# Editing a nanobody against a Silvimonas surface-adhesin protein E-like domain

The target is a surface-adhesin protein E-like domain-containing protein from Silvimonas.

Target sequence: MLPLLLATTLFSLDGTNQIDMDSVKRMGNVVTVRMATSGLKLDKDPRIANALSDLELDCTAHKARIVDSFYFDQGYKLVNKTPPHDSKLTPYTDDSVFALVEAKLCDVPALLPAPAPASTK

Starting nanobody, numbered sequentially along the chain: QVQLVESGGGLVQAGGSLRLSCAASGAIFILYAMTWFRQAPGKEREFVAAVSGYGDITTYLPSVKGRFTISRDNAKNTVYLQMSSLKPEDTAVYYCGGIRGRRSTNPEDIDYWGQGTQVTVSS

Modelled complex:
Amino acid sequence: MLPLLLATTLFSLDGTNQIDMDSVKRMGNVVTVRMATSGLKLDKDPRIANALSDLELDCTAHKARIVDSFYFDQGYKLVNKTPPHDSKLTPYTDDSVFALVEAKLCDVPALLPAPAPASTK
Amino acid sequence: QVQLVESGGGLVQAGGSLRLSCAASGAIFILYAMTWFRQAPGKEREFVAAVSGYGDITTYLPSVKGRFTISRDNAKNTVYLQMSSLKPEDTAVYYCGGIRGRRSTNPEDIDYWGQGTQVTVSS
């Protein structure tokens, strides 16, 4: 079955990475999101062209992890997956995709101490 | 080292328009929320407008909303303030500021400042 990952609102972080805006979940300063990566060329498995990864990011601590990944061929047929990892949140550098996720998802109105503009629901 | 350089200030008649620019170097620009502040003589630095790193979220001082537009061109590492319907009370030195992460209206949250550009609106 072709994945449900394409039936949602995607936001492009860069030329190869998109996040599923409908998958975003927030608990305090921690955000989780599903990211789609395209254009993969892996020597170990040349069938892999696309990935879907679940990310966890702490917007305050500036730490993140990949929770799991699913790997697909050009036709979006699942060809491999990693099991959920027993990993901890770790710092990331400004050149990582996590910094782009931070730039998109950690600047939210609830965290902005700004003058309250008139709002229309 | 991060540098911010403002330009585009000058003297303009009331009701006129002006576009300020702030060019950034020494940083990965999209990671910074960009902000304009202004300071009139004898007053504290006042928030004017802010834009998120991707440019999709903006915040304005209520008195400039509808007259000023903040925008950014991430390919040129530049943030702009388009000012229209200018009034004498808009006279100030305008400062560009950058924050790693999210927007803020508090000048103490700004990581980097430009040197400022003078805007003078005559009646």
């Amino acid at each position: 079955m072709l994945p449900l990952l394409l039936a949602t609102t995607l936001f492009s972080l860069d030329g190869t990475n998109q996040i599923d805006m409908d998958s975003v979940k927030r608990m305090g300063n921690v955000v989780t999101v599903r990211m789609a990566t395209s254009g993969l060329k892996l020597d170990k498995d040349p069938r892999i062209a696309n990935a879907l990864s679940d990310l966890e990011l702490d917007c305050t601590a500036h730490k993140a992890r990949i929770v799991d990944s699913f790997y697909f061929d050009q036709g979006y047929k699942l060809v491999n997956k990693t099991p959920p990892h027993d990993s901890k949140l770790t710092p990331y550098t400004d050149d990582s995709v996590f910094a782009l996720v931070e730039a998109k998802l950690c600047d939210v109105p609830a965290l902005l101490p700004a003058p309250a503009p008139a709002s229309t629901k | 080292q991060v540098q911010l350089v403002e330009s585009g200030g000058g003297l303009v008649q009331a009701g006129g328009s002006l576009r300020l620019s702030c060019a950034a170097s020494g940083a990965i620009f999209i990671l910074y929320a960009m902000t304009w502040f202004r300071q009139a003589p004898g007053k504290e630095r006042e928030f004017v407008a802010a834009v998120s790193g991707y440019g999709d979220i903006t915040t304005y001082l209520p008195s400039v909303k509808g007259r000023f537009t903040i925008s950014r061109d991430n390919a040129k590492n530049t943030v702009y303030l388009q000012m229209s319907s200018l009034k004498p009370e808009d006279t100030a030195v305008y400062y560009c500021g950058g924050i790693r992460g999210r927007r803020s209206t508090n000048p103490e949250d700004i990581d980097y400042w430009g040197q400022g550009t003078q805007v003078t609106v005559s009646s």

All structures here are computed, and every effect on binding is a prediction drawn from them, not a measurement.

## Design 1: T58A

The binder's T58, in CDR2, has no lasting contact with the target. With alanine there, predicted binding is improved, and T58A enters the baseline. A58 makes no lasting contact either, so the interface does not explain the gain.

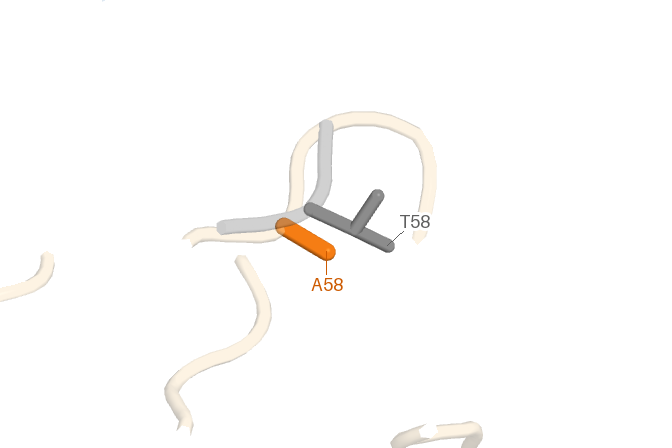
T58A has no target residue near enough to draw; close-ups show old side chains in gray, new ones in orange and target residues in blue. Each close-up shows one of several predicted models, with close polar atoms joined by dashes; some don't hold up in repeat predictions, and the text doesn't count them.

## Design 2: T105S

In CDR3, T105 rests against the target's P115. Changing it to serine leaves predicted binding essentially unchanged, and the baseline keeps threonine. S105 only grazes target residues L112 through A116, while the binder's F47 picks up P115, possibly offsetting the lost contact.

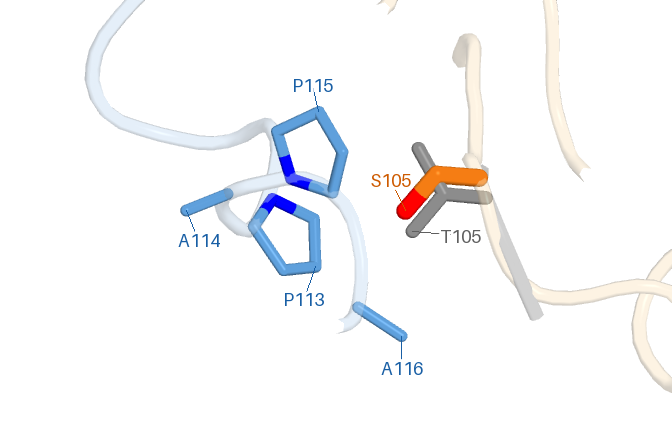
T105S beside target residues P113, A114, P115 and A116.

## Design 3: Y54W

Y54 in CDR2 lies against the target's F11, L13, A103 and K104 and hydrogen-bonds to the L13 backbone. Tryptophan in its place ranks far lower and is dropped. The model cannot place this nanobody reliably, so no new contacts are available to explain the loss.

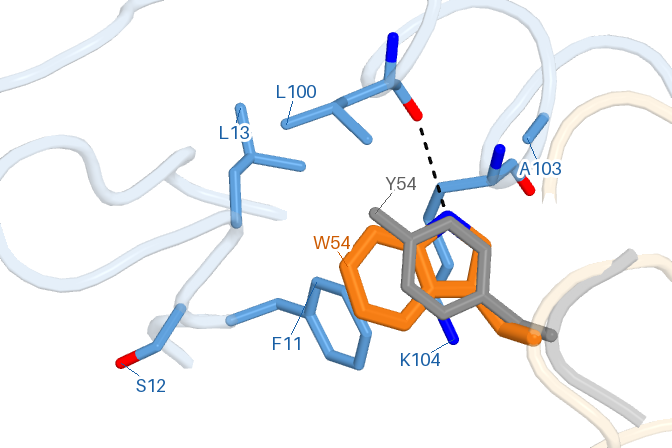
Y54W with target residues F11, L13, L100, A103 and K104.

## Design 4: Y54F

Phenylalanine keeps the ring of Y54 but removes the hydroxyl that can bond to the target's L13 backbone. The edit is predicted to weaken binding, so tyrosine stays. F54 retains the same neighbors and adds target L100, but the hydrogen bond is gone. Nonpolar contact alone apparently does not make up for it.

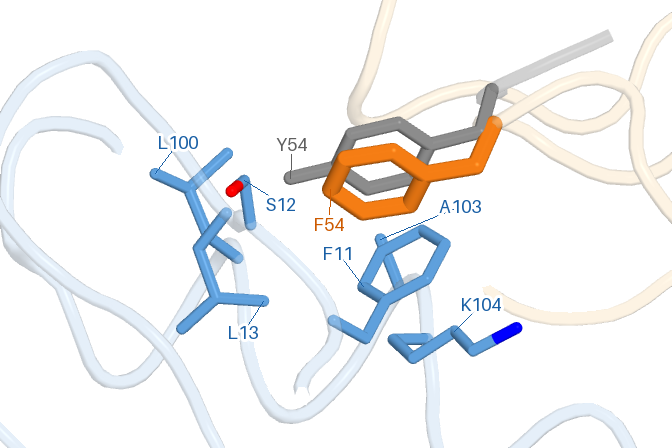
Y54F with target residues F11, L13, L100, A103 and K104.

## Design 5: Y54L

Leucine puts a branched, nonpolar side chain where Y54 meets the target's F11 and L13. This design comes out far behind in the prediction and is set aside. No dependable binding arrangement emerges. Leucine lacks both the flat ring and the hydroxyl, which may be why it fares worse than phenylalanine.

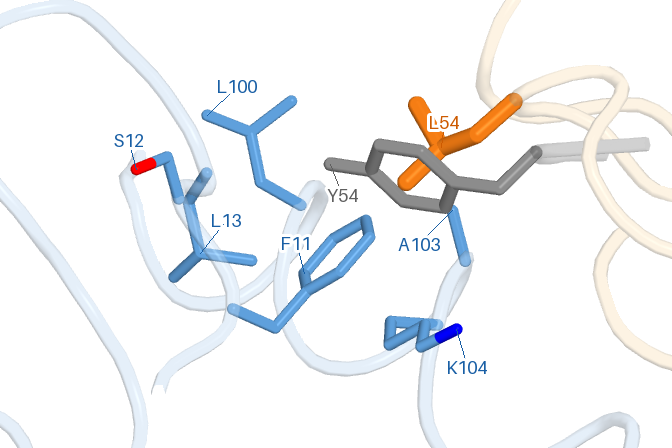
Y54L near target residues F11, L13, A103 and K104.

## Design 6: L31R

In the baseline, L31 of CDR1 touches the target's D94, in a loop, and A99 and L100, in a helix. With arginine there, the nanobody is much less likely to bind, by the model, and leucine is retained. R31 forms a salt bridge with D94 and still touches A99, but loses L100 as the binder shifts. A long, charged side chain seems a poor fit against this nonpolar stretch of helix, even with an acidic partner nearby.

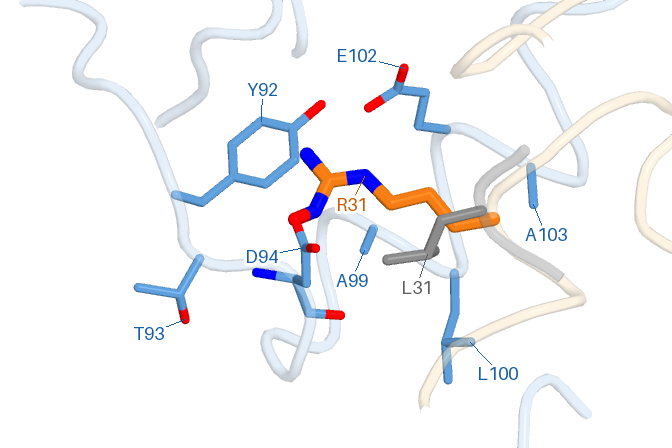
L31R among target residues Y92, D94, A99, L100 and E102.

## Design 7: R103Y

The binder's R103, in CDR3, holds the target's D107 through a salt bridge and a backbone hydrogen bond, and also touches target L112. Replacing it with tyrosine sharply reduces predicted binding, and the edit is discarded. The complex is too uncertain to inspect, but losing the positive charge opposite D107 is a plausible cause.

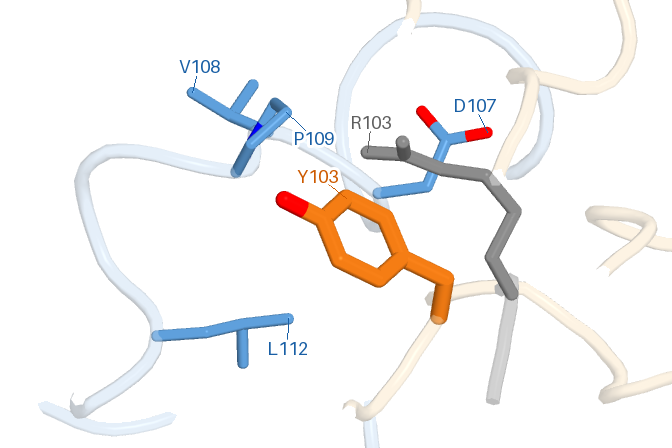
R103Y near target residues D107, V108, P109 and L112.

## Design 8: R103A

Alanine trims the same arginine, the partner of target D107, to a methyl group. The design ranks lower, though less drastically than the tyrosine variant, and R103 stays. The binder moves: A103 and I57 meet the target's L111, G53 makes a backbone hydrogen bond to D107, and R102 loses contact with it. A small residue may permit a rearrangement that partly compensates for the missing salt bridge.

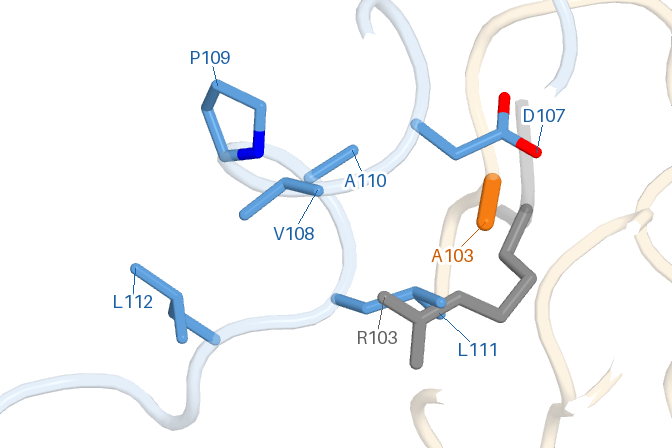
R103A near target residues D107, L111 and L112.

## Design 9: L31D

Aspartate replaces the leucine that touches the target's D94, A99 and L100. Predicted binding is greatly reduced, so the baseline stands. The model finds no convincing complex. A carboxylate here would probably repel D94 and be poorly solvated against A99 and L100.

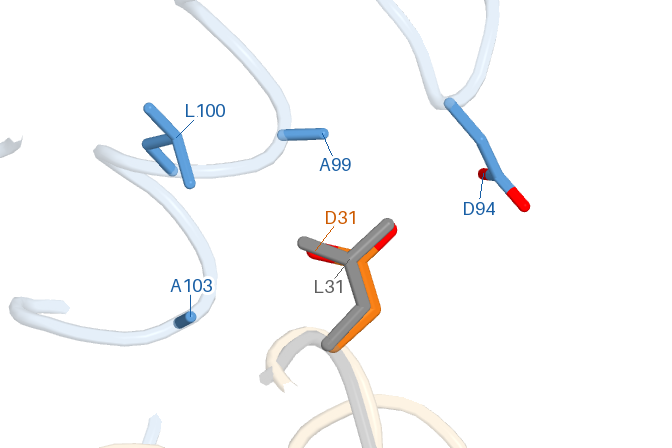
L31D, laid onto the earlier design's pose, with target residues D94, A99, L100 and A103.

## Design 10: Y54G

Glycine removes the whole side chain with which Y54 reaches the target's F11, L13, A103 and K104. The result ranks far lower and is not kept. Its placement is unresolved, as might be expected when nothing fills the space between the target's strand and helix.

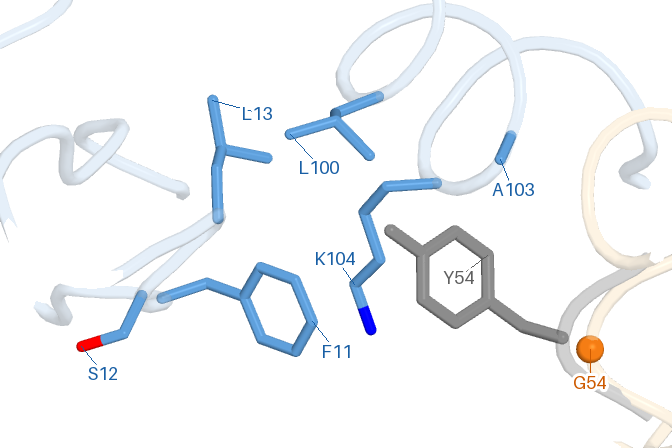
Y54G near target residues F11, L13, A103 and K104.

## Design 11: L31I and Y54P

Isoleucine replaces L31, beside target D94, A99 and L100, while proline replaces Y54, beside target F11 and L13. Together they come out far behind in the prediction, and neither is adopted. There is no reliable structure to examine. Earlier losses at position 54 make proline the likelier cause, but this design does not separate the edits.

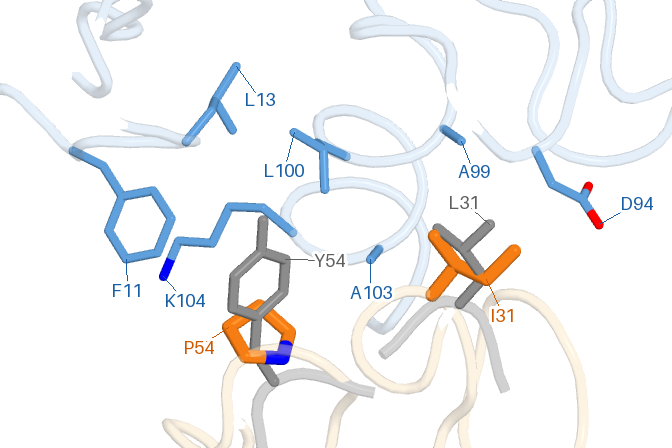
L31I and Y54P with target residues F11, L13, D94, A99, L100, A103 and K104.

## Design 12: S52T and R100S

S52 in CDR2 touches the target's D107, and R100 in CDR3 forms salt bridges with target D94 and E102. Changing them to threonine and serine, respectively, is predicted to weaken binding severely, and both edits are dropped. The model settles on no clear orientation. Serine cannot bridge the two acids, but threonine's added methyl group could also contribute.

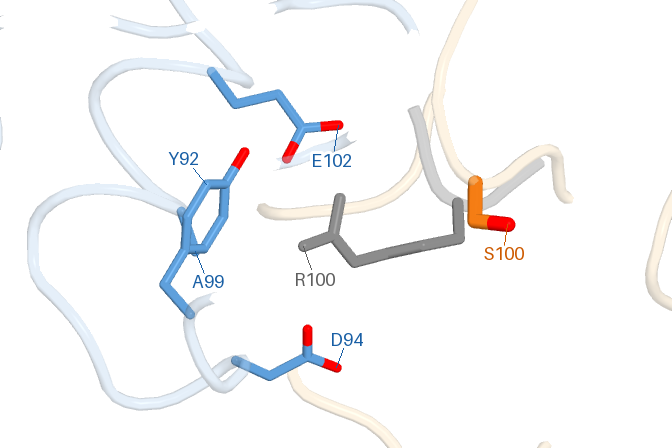
R100S, laid onto the earlier design's pose, with target residues Y92, D94, A99 and E102.

## Design 13: S52Y

Here the small serine next to the target's D107 becomes tyrosine. The nanobody is far less likely to bind, by the model, and S52 remains. No trustworthy complex forms in the prediction, perhaps because the ring has too little room near the end of the target's helix.

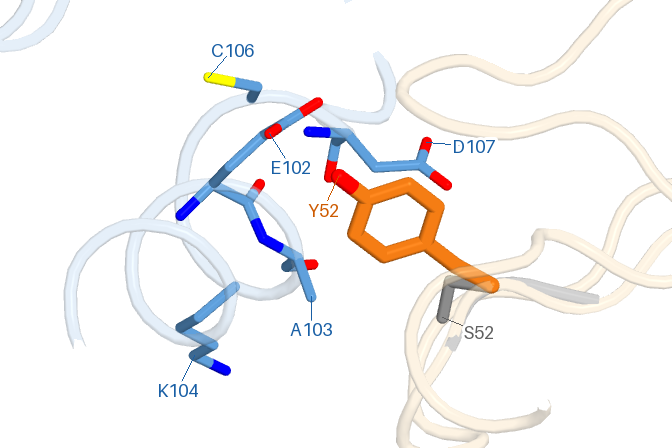
S52Y, laid onto the earlier design's pose, with target residues E102, A103, K104, C106 and D107.

## Design 14: G101S and D111T

Both edits lie in CDR3, where G101 only brushes the target's E102 and D111 has no persistent target contact. The pair is predicted to strengthen binding and joins T58A in the baseline.

S101 now sits against E102 and hydrogen-bonds to it, while T111 stays clear of the target. The binder also shifts, bringing its I30 against target L100, its L31 against E102 and its R100 into a hydrogen bond with target H62. The serine's new bond may help, as may removing a negative charge from a binder facing several acids, but neither edit is tested alone.

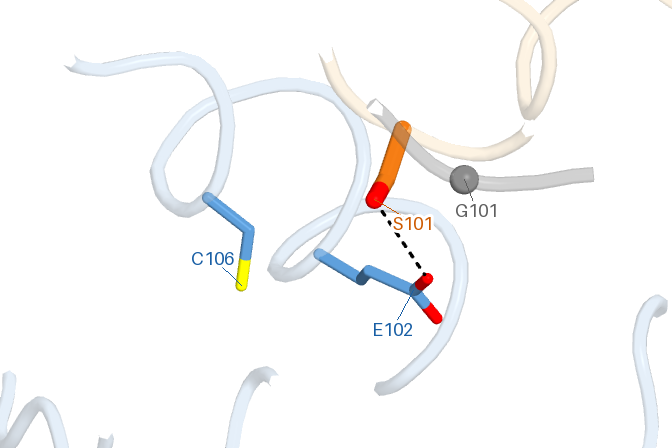
G101S with target residues E102 and C106.

## Design 15: I28T

I28 in CDR1 leans on the target's D94. With threonine there, the design ranks higher and becomes the baseline. T28 keeps the contact without gaining a hydrogen bond. A smaller, more polar side chain may simply be a better neighbor for a carboxylate.

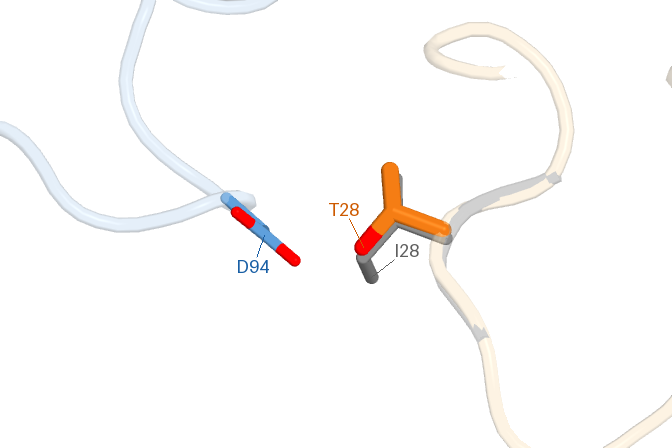
I28T beside target residue D94.

## Design 16: Y54W

Tryptophan now replaces Y54 in a baseline that also carries G101S, D111T and I28T, where the tyrosine still bonds to the target's L13 backbone. Predicted binding is about unchanged, and tyrosine is kept.

W54 preserves the contacts with target F11, L13, A103 and K104, adds L100, and hydrogen-bonds to the L100 backbone instead of L13. The site can therefore accommodate the larger ring. The contrast with design 3 suggests that tolerance for it depends on the rest of the binder.

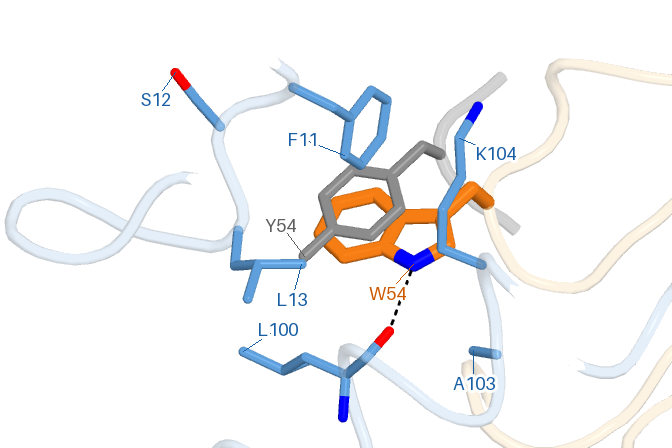
Y54W with target residues F11, L13, L100, A103 and K104.

## Design 17: Y54V and R102F

Valine replaces Y54, which spans the target's strand and helix, and phenylalanine replaces the binder's R102, which lies against target D107. The combination ranks far lower and is discarded.

V54 keeps target A103 and K104 but loses F11, L13 and the hydrogen bond. In the shifted complex, F102 touches target D107 and L112, and the binder's T28 bonds to D94. The lost ring could account for the decline, so the effect of R102F remains unknown.

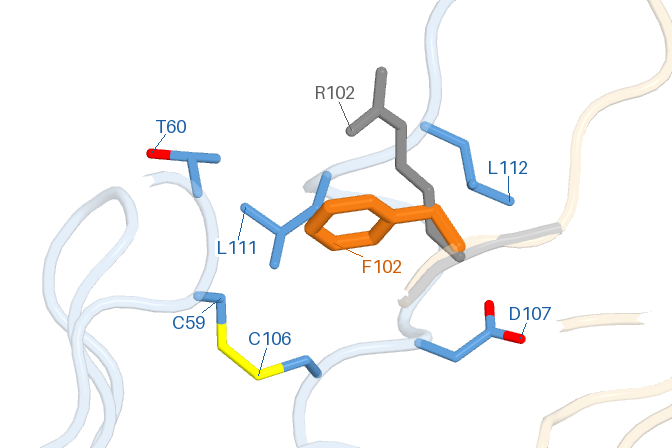
R102F, with the old binder laid onto the new pose, near target residues C59, C106, D107, L111 and L112.

## Design 18: L31I

L31, now touching the target's D94, A99 and E102, becomes isoleucine. The design comes out about level in the prediction, and the baseline keeps leucine. I31 retains D94 and A99 but loses E102, while the binder shifts and its S101 bonds to target H62. Unlike the charged replacements, a nonpolar residue of equal size appears acceptable.

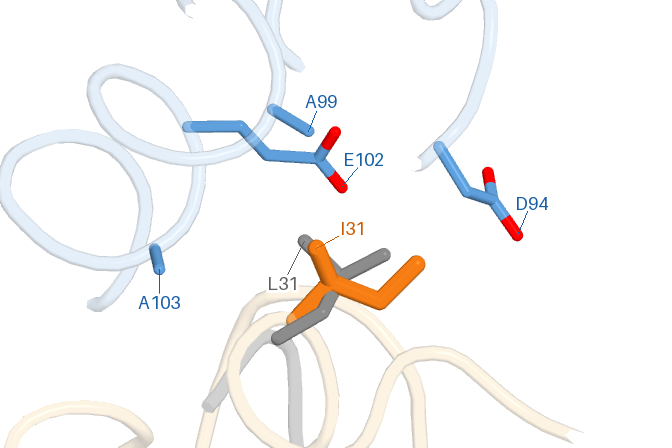
L31I with target residues D94, A99, E102 and A103.

## The final design

The best overall is design 15, carrying I28T, T58A, G101S and D111T. It ranks far above the starting nanobody, and its interface is modeled with confidence.

Final sequence: QVQLVESGGGLVQAGGSLRLSCAASGATFILYAMTWFRQAPGKEREFVAAVSGYGDIATYLPSVKGRFTISRDNAKNTVYLQMSSLKPEDTAVYYCGGIRSRRSTNPEDITYWGQGTQVTVSS

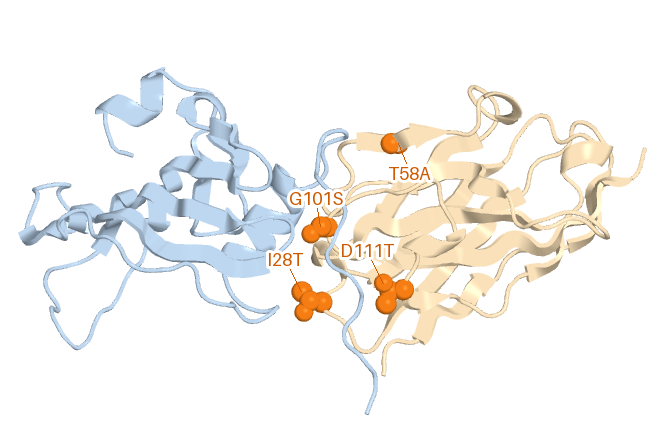
The final complex, with the target in pale blue, the binder in pale orange and side chains that differ from the start as orange spheres.

## What this target wants from a binder

The predictions favor an aromatic hydrogen-bond donor at binder position 54, between the target's F11 and L13 and its helix. Tyrosine is the dependable choice, while tryptophan matches it only in the later baseline. Phenylalanine falls short, and every design with a nonaromatic residue there falls far behind. At binder position 31, beside target A99, leucine or isoleucine is favored over arginine or aspartate.

Around these contacts, the modeled interface pairs opposite charges: binder R103 with target D107, binder R100 with target D94 and E102, and binder D56 with target K104. The evidence is strongest for R103, since R100 is changed only in a pair and D56 is untested.

Small polar residues suit the spaces beside the target's acids: threonine at binder position 28, serine at 52 and, together with D111T, serine at 101. Alanine at 58 also helps in the predictions, for reasons the contacts do not reveal. The changes to avoid are bulk at 52, charge at 31, and loss of the ring at 54 or the arginine at 103.